Side-chain swaps in a minibinder against an actinomycete cupin

The surface this binder covered was an exposed strand, together with a neighboring strand and nearby loops, on a mannose-6-phosphate isomerase-like protein (cupin superfamily) from Actinomycetes. It offered backbone hydrogen bonds and a mix of hydrophobic and charged side chains.

Target sequence: MSGVAEFAQSSLATVVRVEKPWGYEEIFAVVEGRYVGKVLHIRAGESLSMQYHEKKEETIAVQSGLALLDLGPSRTSLVRLELGPGQTASIPSGIVHRITAVSDTVLLEASTADPGWQADIVRLEDRYGRTNTTTP

Starting binder, 94 residues: SNHFNPAVLRRILNILPELVAEVGLDEVEMRLGRRDGRPIVVIDGDTFDFADLEAMSRAELKDYLRDYLREVKPEIEASGGSRDRPKRRRTPRR

In the starting model, the binder's first strand paired with the target strand running from Leu78 to Glu82. Binder Val28 made backbone hydrogen bonds with target Arg80, and binder Met30 did so with Arg80 and Glu82. The binder's first helix lay alongside, placing Leu13 against target Leu81, Leu16 against Val79, and Pro17 against Gly72 and Val79. All structures and binding effects here were computed, not measured, and may be mistaken.

Each step was applied to the baseline, meaning the best design up to that point, and compared with it.

1. E18K, in the first helix, left predicted binding unchanged. Binder Glu18 had only grazed target Pro73, and the lysine found no lasting partner. Reversing the charge probably mattered little because the position lay at the fringe of the interface. The starting design remained the baseline.

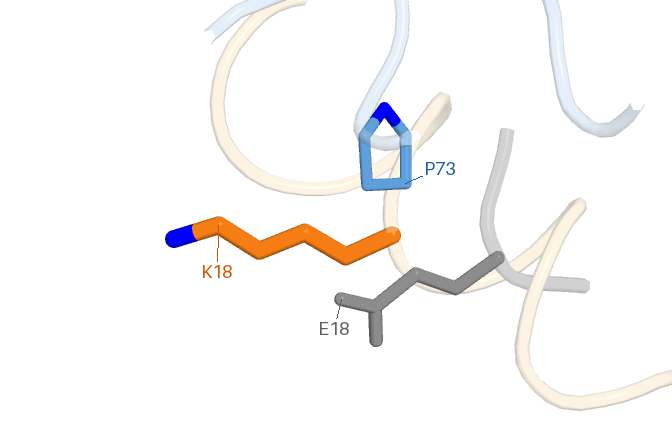
E18K near target Pro73, with the old side chain in gray, the new one in orange and target residues in blue. These views use one predicted model apiece and draw its polar contacts as dashes; a bond that most other predictions lack is treated as absent in the text.

2. L32H, in the binder's first strand, ranked lower and was dropped. Leu32 had made only glancing contact with target Gln87, yet with histidine the binder could not be placed reliably. So small a contact hardly explained the loss, though a polar ring may have been a poor substitute in the hydrophobic packing around this strand.

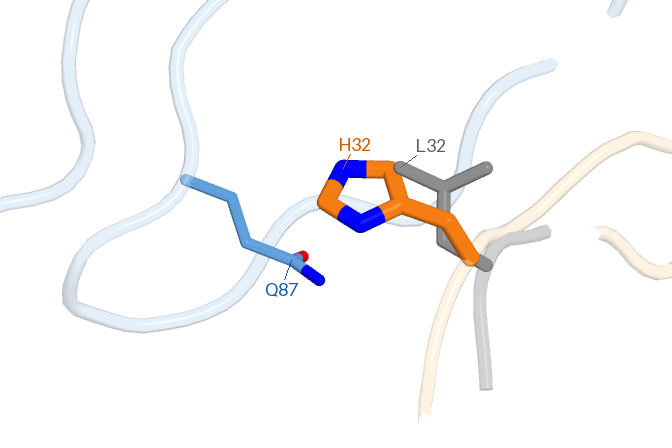
L32H beside target Gln87.

3. M30E reduced predicted binding, so methionine stayed. Binder Met30 sat in the paired strand, with its backbone bonded to target Arg80 and Glu82 and its side chain against Leu81. The glutamate variant had no dependable bound arrangement. Glutamate can make the same backbone bonds, so the likelier problem was a negative charge forced against a leucine and close to acidic Glu82.

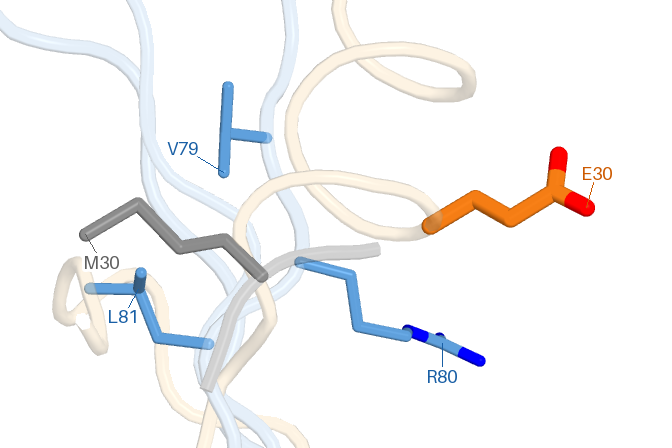
M30E laid onto the earlier design's pose, with target Val79, Arg80 and Leu81.

4. E27M, in the same strand, outperformed the baseline in silico by a wide margin. Binder Glu27 had placed its negative charge near that of target Asp70. Methionine instead rested against Asp70, Leu78 and Arg80. The swap plausibly did two jobs, removing a repulsion and supplying a flexible, nonpolar chain that could lie along a leucine and the stem of an arginine. This variant became the baseline.

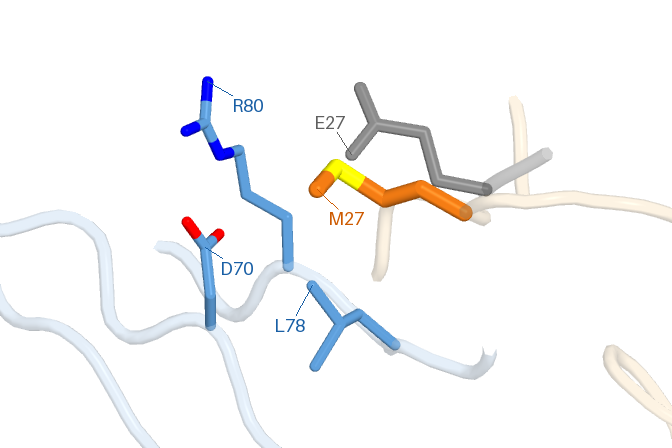
E27M with target Asp70, Leu78 and Arg80.

5. With L16D, the design was predicted to bind far more weakly. Binder Leu16 had covered target Val79 from the first helix, and the aspartate variant gave no convincing complex. Aspartate is short, costly to bury and unfavorable in the middle of a helix, any of which could have contributed. The baseline kept leucine.

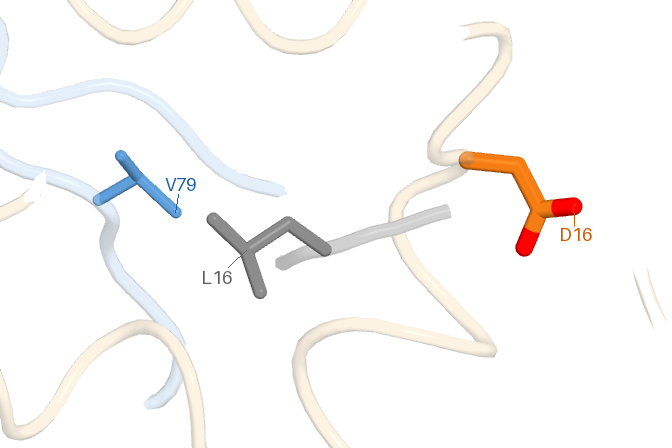
L16D overlaid on the earlier design's pose, next to target Val79.

6. A21L and R31L, made together, ranked far lower, and neither was kept. Binder Ala21 in the helix had lightly brushed target Ser77, while Arg31 in the strand had lain against target Glu82. The double variant could not be positioned with confidence. Leucine may have crowded the target loop at position 21, or removed a useful positive charge at 31, but the two effects could not be separated.

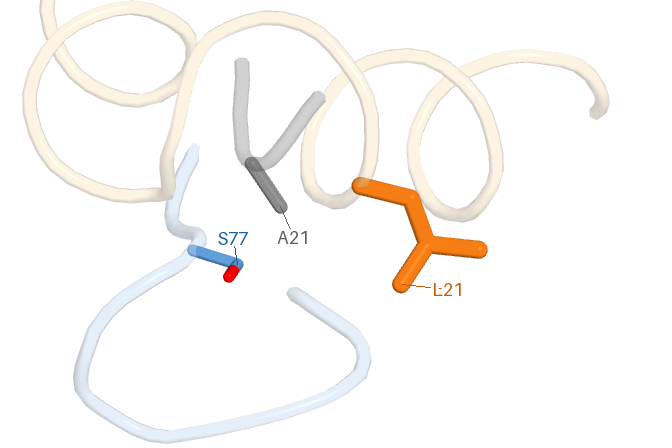
A21L superimposed on the earlier design's pose, near target Ser77.

7. The pair L16A and L32F underperformed in silico and was discarded. Binder Ala16 retained only a trace of the leucine's contact with target Val79, while Phe32 reached target Leu81, where Leu32 had merely skimmed Gln87. One reading is that the new aromatic contact failed to repay the loss over Val79, although neither swap was tested alone.

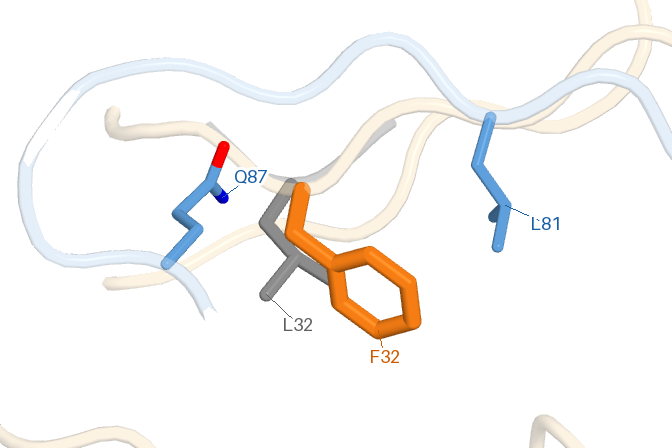
L32F with target Leu81 and Gln87.

8. D26Q made no appreciable difference to predicted binding. This binder residue, in the loop just before the first strand, formed a backbone hydrogen bond with target Leu78 both before and after the swap. A contact made through the main chain would be expected to tolerate a new side chain. Asp26 was retained.

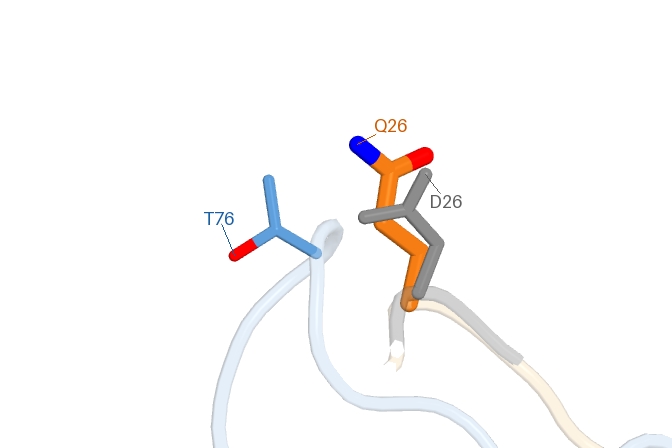
D26Q near target Thr76.

9. R31Y was expected to hurt binding and was not carried forward. Binder Arg31 had rested against target Glu82, whereas tyrosine scarcely reached it. A flexible, positive side chain probably suited that acidic neighbor better than a rigid, neutral ring.

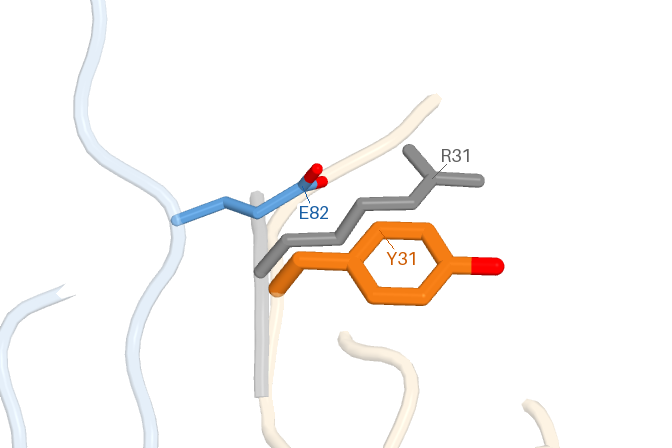
R31Y beside target Glu82.

10. Predicted binding fell with L16F. Phenylalanine still contacted target Val79, as binder Leu16 had, so the contacts alone did not account for the result. Shape may have been the issue, since a broad ring fits differently from a branched aliphatic chain. Leucine stayed, having ranked above the variants carrying aspartate, alanine or phenylalanine.

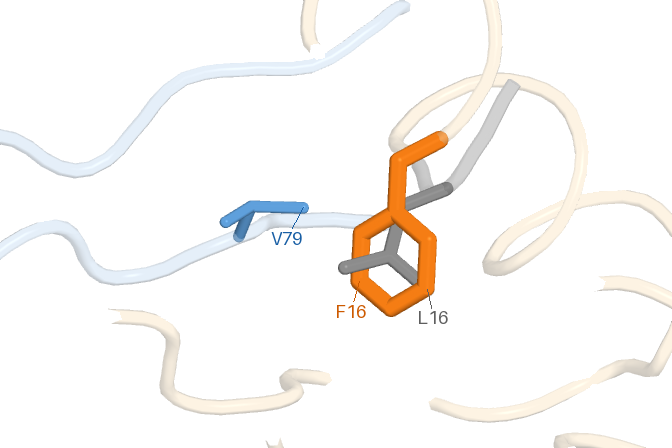
L16F against target Val79.

11. L32A ranked below the baseline and was set aside. Alanine kept the marginal contact with target Gln87, and binder Ala21 even gained packing against target Ser77, leaving no obvious cause at the interface. Taken with the histidine result, this suggested that Leu32 supplied hydrophobic bulk that helped support the binder's own strand.

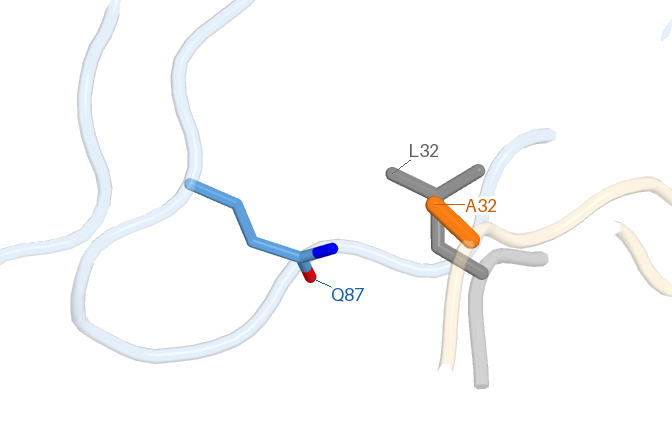
L32A near target Gln87.

12. Together, L13V and T47E improved predicted binding. In the first helix, binder Val13 sat against target Leu81 as leucine had, while position 47 in the binder's third strand had no persistent target contact as either threonine or glutamate. Elsewhere, binder Pro17 gained contact with target Leu78, Ala21 with Ser77, and Met27 with Val79, and the backbone bonds from binder Asp26 and Val28 to target Leu78 were lost. The smaller valine may have let the helix settle differently, but neither swap could be credited alone. Both entered the baseline.

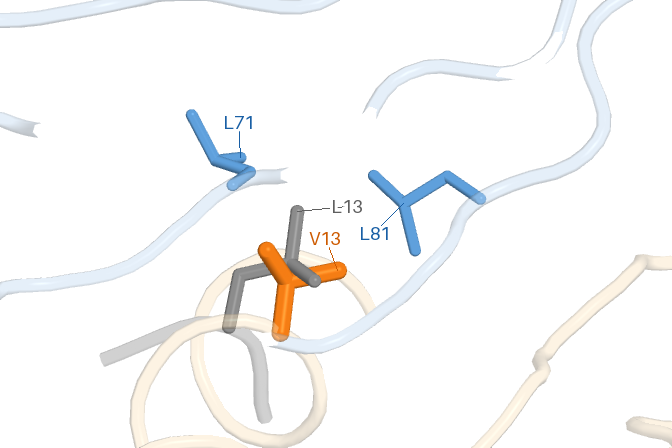
L13V with target Leu71 and Leu81.

13. L25N ranked about level with the baseline, which kept its leucine. Neither side chain at this binder loop position engaged the target consistently. The contacts of binder Pro17 with target Leu78 and of Ala21 with Ser77 disappeared without evident cost, suggesting that they contributed little.

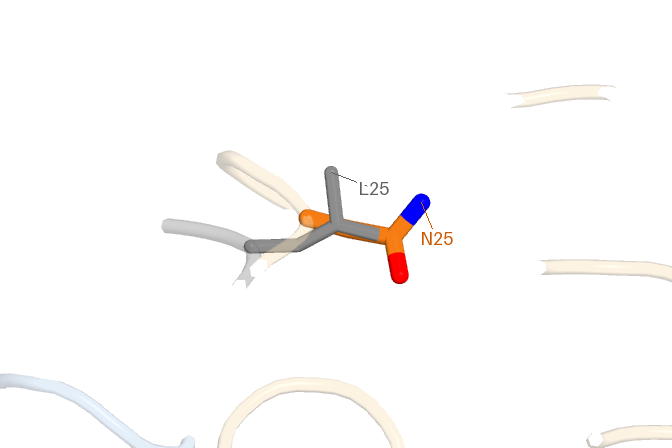
L25N in the binder loop, with no target residue close enough to be drawn.

14. The P17M variant was predicted to bind more tightly. Binder Pro17 had lain against target Gly72, Pro73, Ser77, Leu78 and Val79. Methionine kept Gly72 and Val79, gave up the others and extended to Leu71 and Ile95. Binder Val20 also came against target Ser77 and Leu78, and Asp26 regained its backbone bond with Leu78, while Ala21 left Ser77 and Met27 left Asp70 and Val79. The gain probably came from reaching a hydrophobic patch beyond proline's range, perhaps helped by restoring a backbone NH to the helix. Met17 joined the baseline.

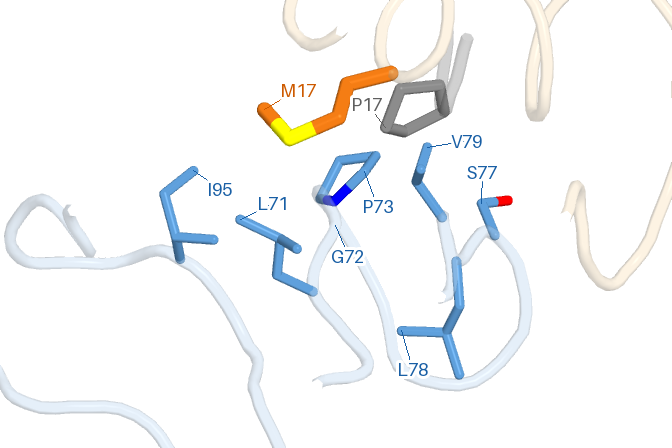
P17M among target Leu71, Gly72, Pro73, Ser77, Leu78, Val79 and Ile95.

15. D26S was neutral in silico, and aspartate stayed. Serine preserved the binder's backbone hydrogen bond with target Leu78, as glutamine had earlier. With acidic, amide and hydroxyl side chains faring alike, the main chain appeared to do the work here.

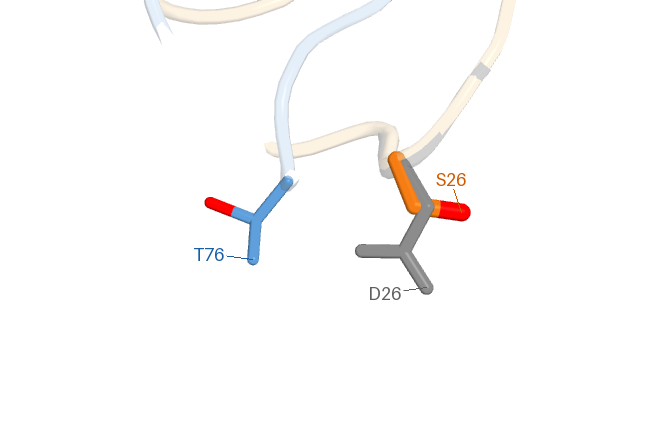
D26S near target Thr76.

16. After R31K, predicted binding was essentially the same, so the baseline retained arginine. Binder Lys31 lay against target Glu82 just as Arg31 had. Set beside the loss with tyrosine, this pointed to a preference for a long, positive side chain more than for arginine in particular.

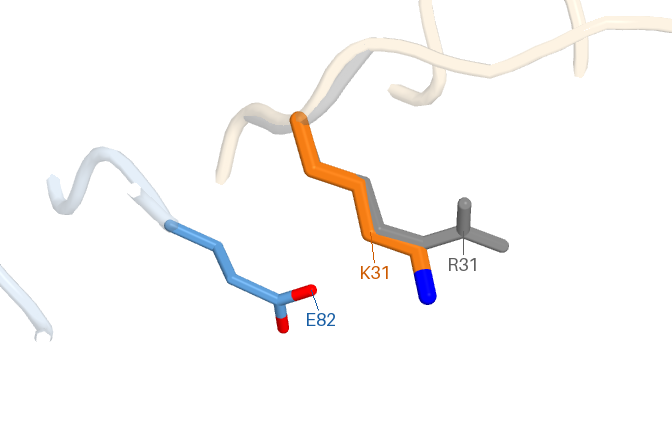
R31K beside target Glu82.

The best design overall came from step 14 and carried L13V, P17M, E27M and T47E. It ranked far higher than the start, and its interface was modelled with confidence.

Final binder: SNHFNPAVLRRIVNILMELVAEVGLDMVEMRLGRRDGRPIVVIDGDEFDFADLEAMSRAELKDYLRDYLREVKPEIEASGGSRDRPKRRRTPRR

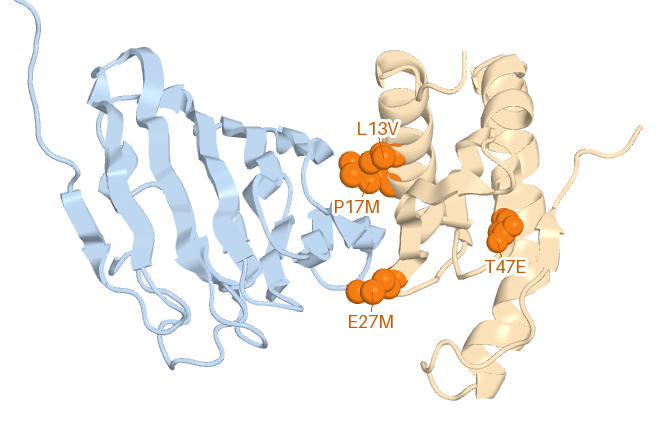
The final complex, with the target in pale blue, the binder in pale orange and the side chains that differ from the start as orange spheres.

For this target, the predictions favored a binder that paired its backbone with target Leu78, Arg80 and Glu82, here through positions 26, 28 and 30, and covered the neighboring side chains with well-fitting, mostly nonpolar ones. Along the binder strand, that meant uncharged Met27 against target Leu78 and Arg80, Met30 against Leu81, and arginine or lysine at 31 beside Glu82. Binder Glu29 also contacted target Arg80 but was never varied, and leucine was preferred at 32 despite its slight contact. On the helix, the favored set was Leu16 over target Val79, Met17 reaching Leu71 and Ile95, and Val13 on Leu81, the last tested only alongside T47E. Binder Val20 added contact with target Ser77 and Leu78.

The predictions disfavored acidic side chains at binder positions 16, 27 and 30, phenylalanine at 16, tyrosine at 31, a small or polar residue at 32, and leucines at 21 and 31 together. Positions 18, 25 and 26 tolerated the polar swaps tried and looked like the safest places for variation.